Mutating a minibinder against a Geoglobus ASCH domain protein

The target is an ASCH domain-containing protein from Geoglobus.

Target sequence: MKHLEFKGKYLQKLLSGEKRATIRKRVYVKPGELVYVHCGGNIVGRARIKDVREIGLDEIDEEVARKEGFESVEELVAELRGYYSDRDRLYLIEFDFEPFEKPLDPAEMYYENDDLIEIARKAVDSDVLSEEEKEVLRLFLKTGSIRKTAFRLGGLSRRGVVREALRKARKIVNEQK

The site spans the target's strands (H3, E5, R24, H38), nearby loops (K7, R26, Y84, Y110) and helices (Y83, P106, A107, R147, L156, R159). The binder has 69 residues and meets it with two helices joined by a loop.

Starting binder: MSKEIREIKADYRQEIKARQEYVAQLKEQAKDEFEREEYQKTIQKLETNIKQLKAEMVQVVKEEIKKEQ

The two are predicted to dock like this:
């Protein structure tokens, strides 16, 4: 899963939904992708990328400023001109933000291609899971790490229990597609 | 090598690789972004954690080898 990084000062605007766009010079994301959102050094949720389009500083209007979470075009352009010029190719990335219940430390997060955090979140309340398996998934959602979850369950010998709970969660999510 | 040792190594290597890939993305983004200082803080945290994961893997594998012998 890919990543977007934000300064900590934008946290409340992300959480409120006021900030639902960002302007960047370099882009590694595409429409339809789900990405981790980092804010002030923590993973605060996911964003689903809605659109990516080229935009010049002279093309920024009130709608773009509002989506960026700025009070005015003038404030947004002033911020951007601190680092970019009219010759720079910039991209407007629009997204829907989905907050986590609690911020995660990026060093503690389990980064897999299949996004085990999202899988666990979707499956944790399923009637197919035992209460023990639900507890394992709830703990995994707190730690973001198979290793740390196993330690909290009594040690690294418990990794098999955590992996099996996550394997069942993946099956539940895949069968809902 | 035992199945348990292979699984231990695979789990650690997967987490290490994921963090290395994110560090590479952040280093590329940090070249051109005014938020460079924030990216560098996250890079340092991840690089420290990668070292910790590598050291932990070595220790856990040693303990598993002793149990199996």
């Amino acid at each position: 899963m890919k990543h977007l990084e934000f300064k900590g000062k934008y946290l409340q605007k992300l959480l409120s939904g006021e900030k639902r766009a960002t302007i960047r010079k370099r882009v590694y994301v595409k429409p339809g992708e789900l990405v981790y959102v980092h804010c002030g050094g923590n993973i605060v949720g996911r964003a689903r990328i809605k659109d990516v389009r080229e935009i010049g500083l002279d093309e920024i209007d009130e709608e773009v400023a509002r989506k960026e979470g700025f009070e005015s075009v003038e404030e947004l352009v002033a911020e951007l001109r601190g680092y970019y010029s009219d010759r720079d190719r910039l991209y407007l990335i629009e997204f829907d933000f989905e907050p986590f219940e609690k911020p995660l430390d990026p060093a503690e997060m389990y980064y897999e291609n299949d996004d085990l955090i999202e899988i666990a979140r979707k499956a944790v309340d399923s009637d197919v899971l035992s209460e023990e398996e639900k507890e394992v998934l709830r703990l995994f959602l707190k730690t973001g790490s198979i290793r740390k979850t196993a330690f909290r369950l009594g040690g690294l010998s418990r990794r098999g229990v955590v992996r099996e709970a996550l394997r069942k969660a993946r099956k539940i999510v895949n069968e809902q597609k | 090598m035992s199945k348990e040792i292979r699984e231990i190594k695979a789990d650690y290597r997967q987490e290490i690789k994921a963090r290395q890939e994110y560090v590479a993305q952040l280093k590329e983004q940090a070249k051109d972004e005014f938020e460079r200082e924030e990216y560098q803080k996250t890079i340092q945290k991840l690089e420290t954690n990668i070292k910790q994961l590598k050291a932990e893997m070595v220790q856990v594998v040693k303990e598993e080898i002793k149990k199996e012998q």

Every structure here, and every gain, loss or tie in binding, is computed rather than measured. Each mutant is made from the reference, meaning the best design so far, and compared with it. All mutations are in the binder.

1. Q: Imagine the starting binder with E38->N and K41->D. How would its affinity compare? A: It is predicted to be far higher, and this becomes the reference. On the second helix, position 38 moves from target K7 to target E5, while D41 rests against target G40, where the lysine had no lasting partner. A neutral amide may suit the acidic E5, but neither mutation is tested alone.

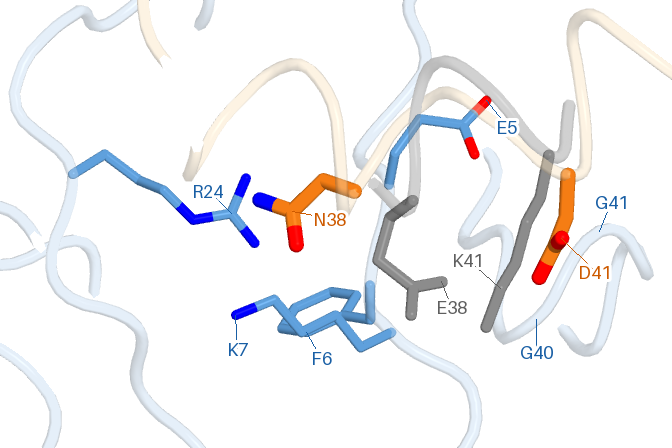
E38->N and K41->D near target E5, K7 and G40, with the old binder overlaid on the new pose, old side chains gray, new ones orange and target residues blue. Here and below, any dashes link polar atoms that lie close in one sampled model; the text counts only contacts that most of the models share.

2. Q: Y39->K: keep or toss? A: Keep; predicted binding improves, and the reference takes it on. The tyrosine lies against target E5, and lysine preserves that contact while adding a salt bridge. Pairing with this acid apparently outweighs sitting near the positive target R24.

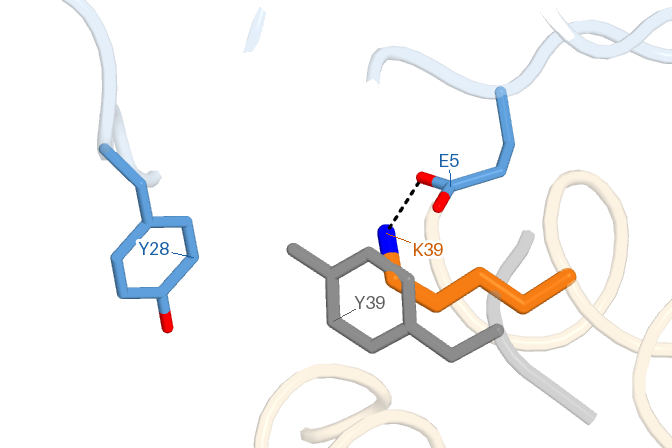
Y39->K with target E5 and Y28.

3. Q: Should I expect K31->R with E37->Q to leave binding intact, or change it? A: Predicted binding stays intact, and the reference stands. In the binder's loop, arginine leans on target R26 as lysine does, despite the like charge. Q37 gives up the salt bridge to target K7 but hydrogen-bonds to both it and target Y83, which may compensate.

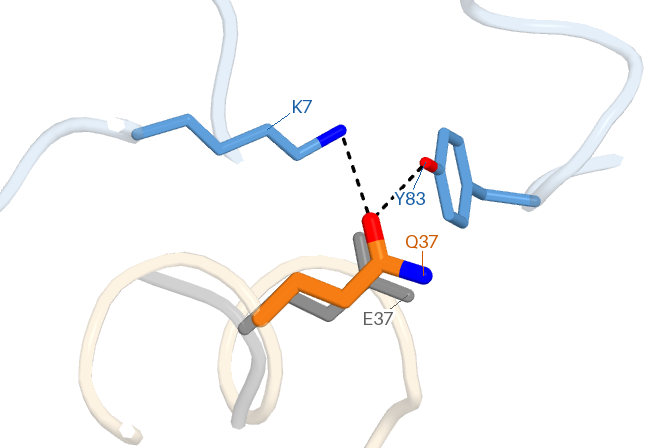
E37->Q with target K7 and Y83.

4. Q: Could F34->E give the binder a tighter hold? A: No, the modelled hold is similar, so F34 stays. Its ring, early in the second helix, sits against target R24, Y83 and Y84. Glutamate still touches both tyrosines, hydrogen-bonds to Y84 and forms a salt bridge with target K7. Polar bonds seem to make up for the lost ring.

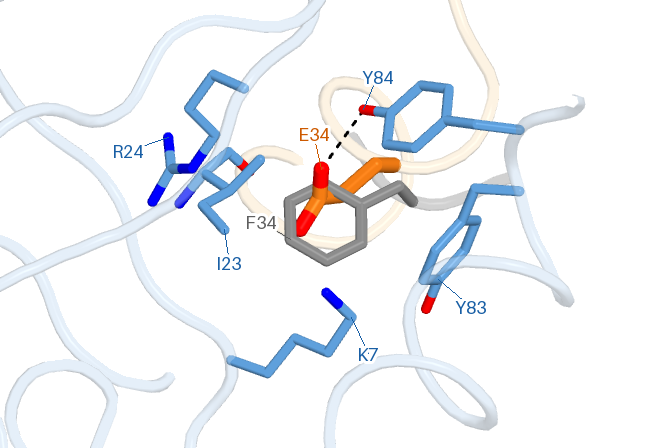
F34->E among target K7, R24, Y83 and Y84.

5. Q: Claim: K31->R alone makes a better binder than the reference. Agree or disagree? A: Disagree; it is computed to be about equal and is not carried forward. Both long, positive side chains lie against target R26, suggesting that either can supply this contact.

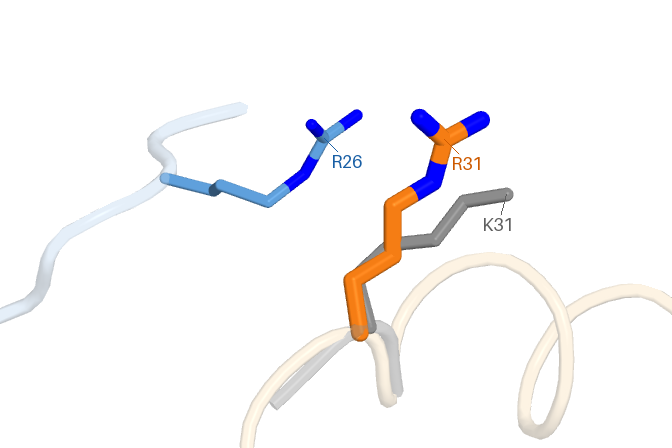
K31->R beside target R26.

6. Q: Suppose the reference takes D11->E, Y12->F and E37->D. How would affinity compare? A: It is predicted to be lower. On the first helix, position 11 trades salt bridges with target R159 and R163 for one with target R167, and the ring at 12 leaves target R147 and L156. The shorter D37 keeps its hydrogen bond to target Y83 but loses the salt bridge to target K7. Any of these conservative swaps could be responsible.

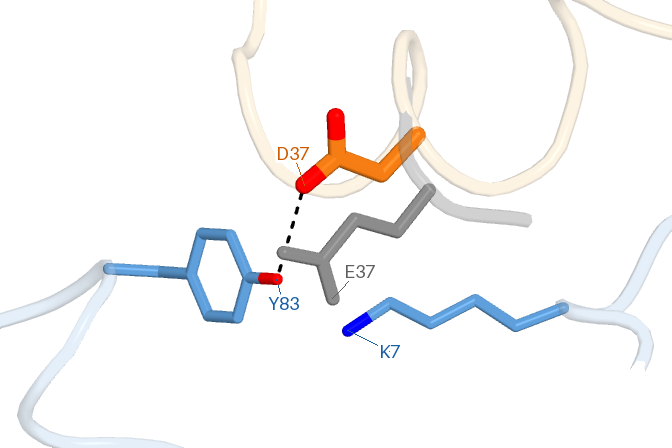
E37->D with target K7 and Y83.

7. Q: Y22->W with E37->V: keep or toss? A: Either; predicted binding is about the same, so the reference stays. Binder Y22 hydrogen-bonds to target H38 and touches target Y110, whereas tryptophan, in a shifted pose, covers target H3, H38, P106 and M109. Valine still touches target K7 but cannot make glutamate's polar bonds. A gain at one position may offset a loss at the other.

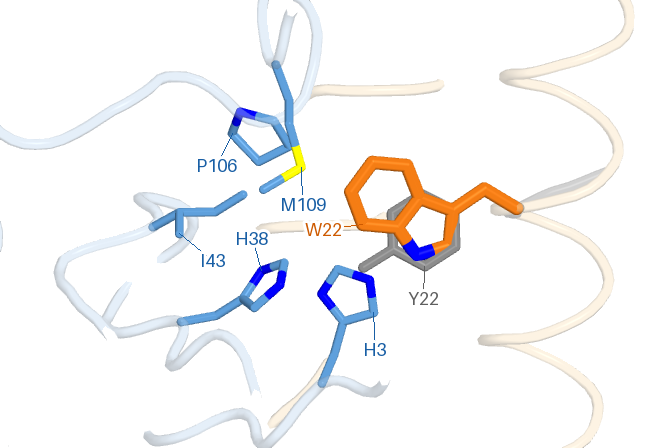
Y22->W near target H3, H38, P106 and M109, with the old binder overlaid on the new pose.

8. Q: Should I expect T42->S to preserve binding, or change it? A: The prediction is a change for the worse. Both side chains hydrogen-bond to target H38 from the second helix, but serine loses the contact with target P106. Threonine's extra methyl group probably provides useful packing against the proline ring.

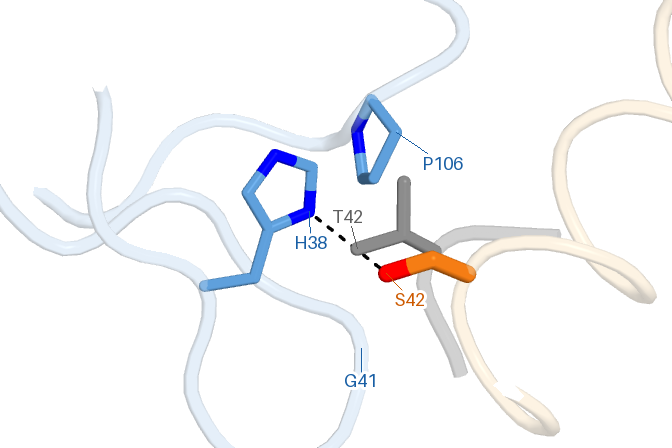
T42->S with target H38, G41 and P106.

9. Q: Could Y22->R with N38->P tighten the hold? A: No, the modelled hold is looser. R22 gains a salt bridge to target E5 but gives up tyrosine's hydrogen bond to target H38. P38 touches target E5, F6 and K7, where asparagine meets only E5. Proline within a helix may cost more than these contacts return, though losing the ring at 22 could also matter.

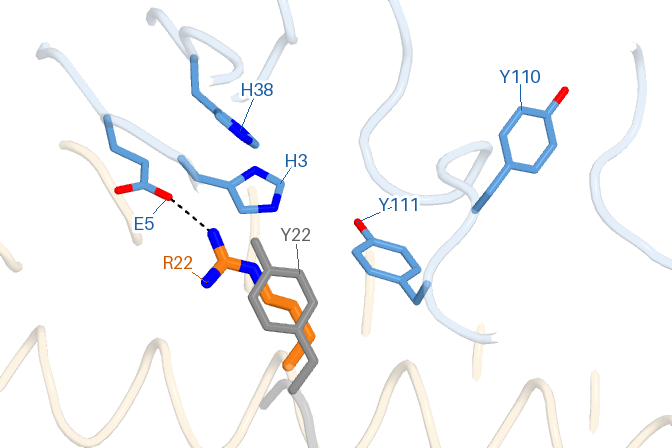
Y22->R among target H3, E5, H38, Y110 and Y111.

10. Q: Claim: the mutant with Y12->W and N38->S beats the reference. Agree or disagree? A: Disagree; predicted binding is about equal, and neither mutation is kept. Tryptophan rests on target R147 and L156 just as tyrosine does. Serine retains asparagine's contact with target E5 and adds target F6, so both replacements appear to fill the existing roles.

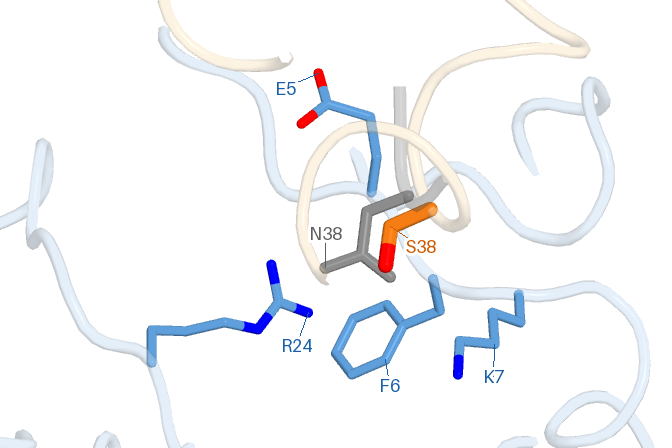
N38->S near target E5, F6, K7 and R24.

11. Q: Imagine a binder that differs from the reference only by K31->P. How would its affinity compare? A: It is predicted to be far lower. Lysine lies against target R26, while proline finds no stable partner. Proline also restricts the backbone, so it may distort the loop that positions the two helices.

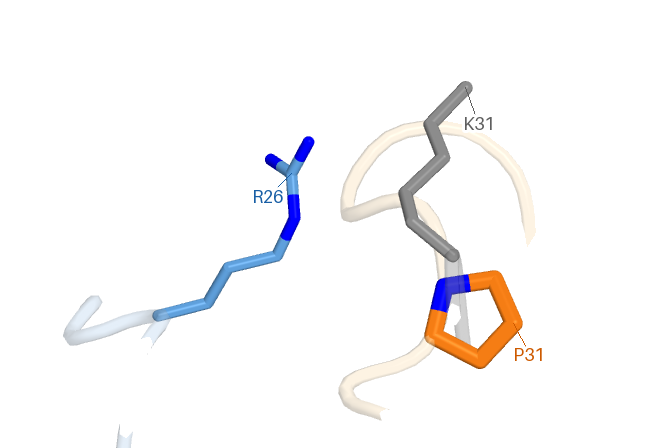
K31->P with target R26.

12. Q: E21->H: keep or toss? A: Either; computed binding is essentially unaffected, and E21 stays. Neither side chain at this first-helix position makes sustained contact with the target, which probably explains why removing the charge matters so little.

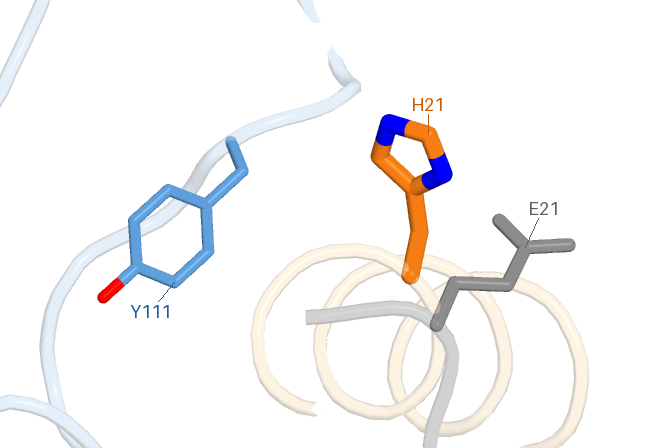
E21->H with target Y111.

13. Q: Should I expect K31->Q, E37->W and K39->Y together to leave binding intact? A: No, it is predicted to become far worse. In the reference, these positions touch target R26 and form salt bridges with target K7 and E5. The mutant cannot be placed reliably on the target, so its contacts offer no explanation, although neutral side chains cannot preserve those bridges.

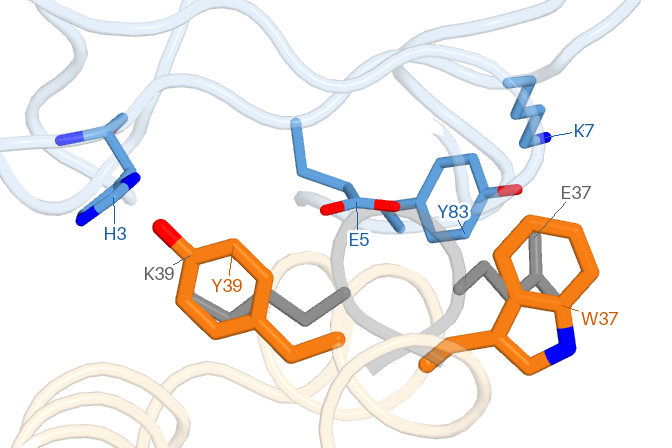
E37->W and K39->Y with target H3, E5, K7 and Y83.

14. Q: Could L26->E with E35->D give a tighter hold? A: No, the predicted hold is much looser. Binder L26 only grazes target E5, and glutamate there puts two negative charges close together. Position 35 meanwhile switches its salt bridge from target R24 to target R26. Repulsion from E5 is a plausible cause, but the two effects cannot be separated.

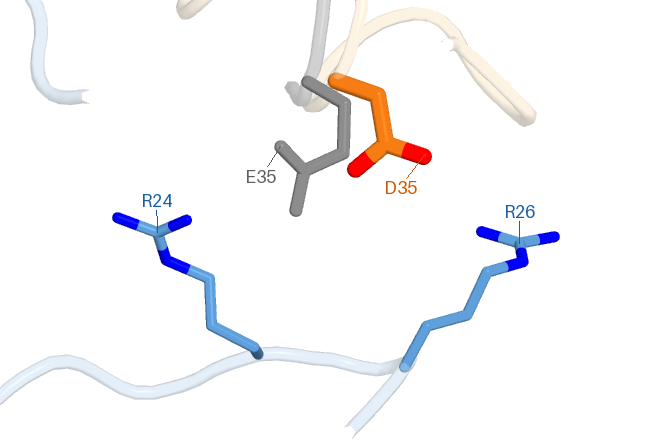
E35->D with target R24 and R26.

15. Q: Claim: I8->M, F34->Y and N49->A together make a better binder. Agree or disagree? A: Agree; predicted binding is better, and this becomes the reference. M8 settles against target L156, whereas isoleucine only brushes target R159. Y34 keeps the ring's contacts with target R24, Y83 and Y84 and adds target K7, while A49 largely lets go of target A107. The added packing may explain the gain, though no single mutation can be credited.

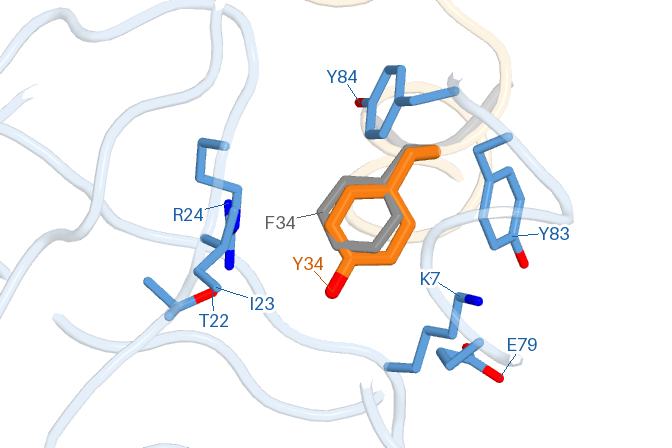
F34->Y among target K7, R24, E79, Y83 and Y84.

16. Q: Picture the reference with Y34->P, K39->Y and D41->K. How would affinity compare? A: It is predicted to be far lower. The pose shifts, and proline loses the ring's contacts with target K7, R24, Y83 and Y84. Y39 touches target E5 without a salt bridge, and position 41 goes from resting on target G40 to hydrogen-bonding with its backbone. The lost ring and charge pair probably both contribute.

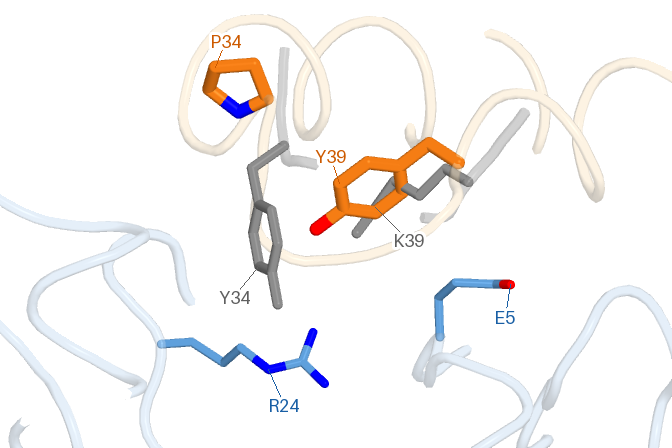
Y34->P and K39->Y near target E5 and R24, with the old binder overlaid on the new pose.

17. Q: Should I expect Q14->Y to leave binding intact, or change it? A: Predicted binding stays intact, and Q14 remains. Glutamine on the first helix scarcely reaches target E112, while tyrosine lies against it and forms a hydrogen bond. Binder Y22 loses its packing against target H3, which might cancel the benefit.

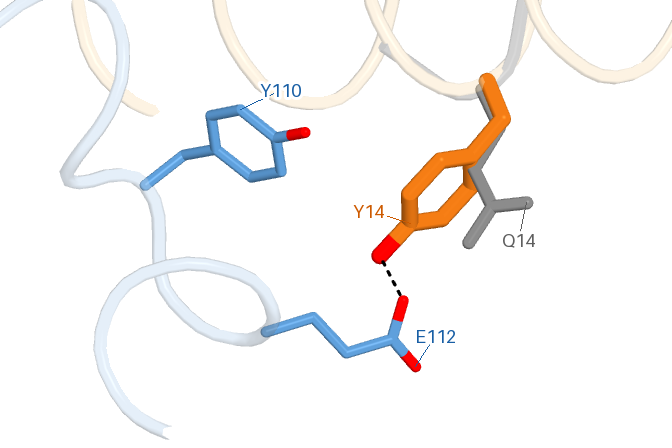
Q14->Y with target Y110 and E112.

The best design overall is mutant 15, predicted to bind far better than the start. It carries I8->M, F34->Y, E38->N, Y39->K, K41->D and N49->A.

Final binder: MSKEIREMKADYRQEIKARQEYVAQLKEQAKDEYERENKQDTIQKLETAIKQLKAEMVQVVKEEIKKEQ

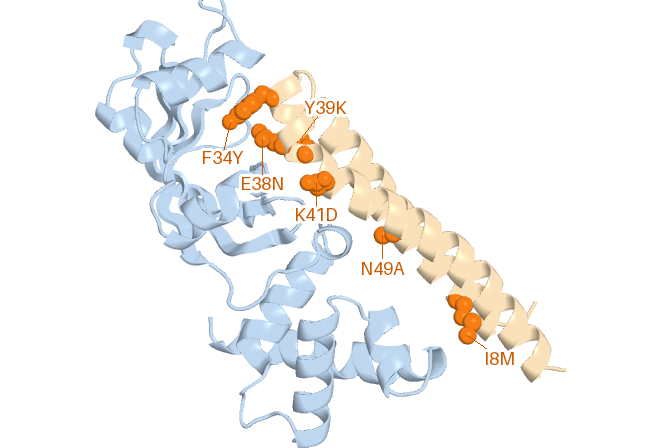
The whole final complex, with the target pale blue, the binder pale orange and side chains that differ from the start as orange spheres.

So what does this target want? On the binder's second helix, the predictions favor lysine at 39 to pair with target E5, and threonine at 42 to hydrogen-bond with target H38 while touching target P106. Single mutations support both choices. Asparagine at 38 and aspartate at 41 are favored as a pair, and serine appears acceptable at 38.

Around target K7, Y83 and Y84, the predictions allow more variety. Binder position 34 can use an aromatic ring or a glutamate, with tyrosine in the best design. Glutamate at 37 engages target K7 and Y83, but mutants carrying glutamine or valine hold level, so its charge seems dispensable. Loop position 31 suits a long lysine or arginine against target R26.

On the first helix, the favored designs keep tyrosine or tryptophan at 12 and 22, and aspartate at 11 facing target R159 and R163. The best also places methionine at 8 against target L156.

The predictions argue most directly against proline at binder position 31, serine at 42 and tyrosine in place of lysine at 39. Proline at 34 or 38, and an acid at 26 beside target E5, also look worth avoiding, though each appears only alongside other mutations.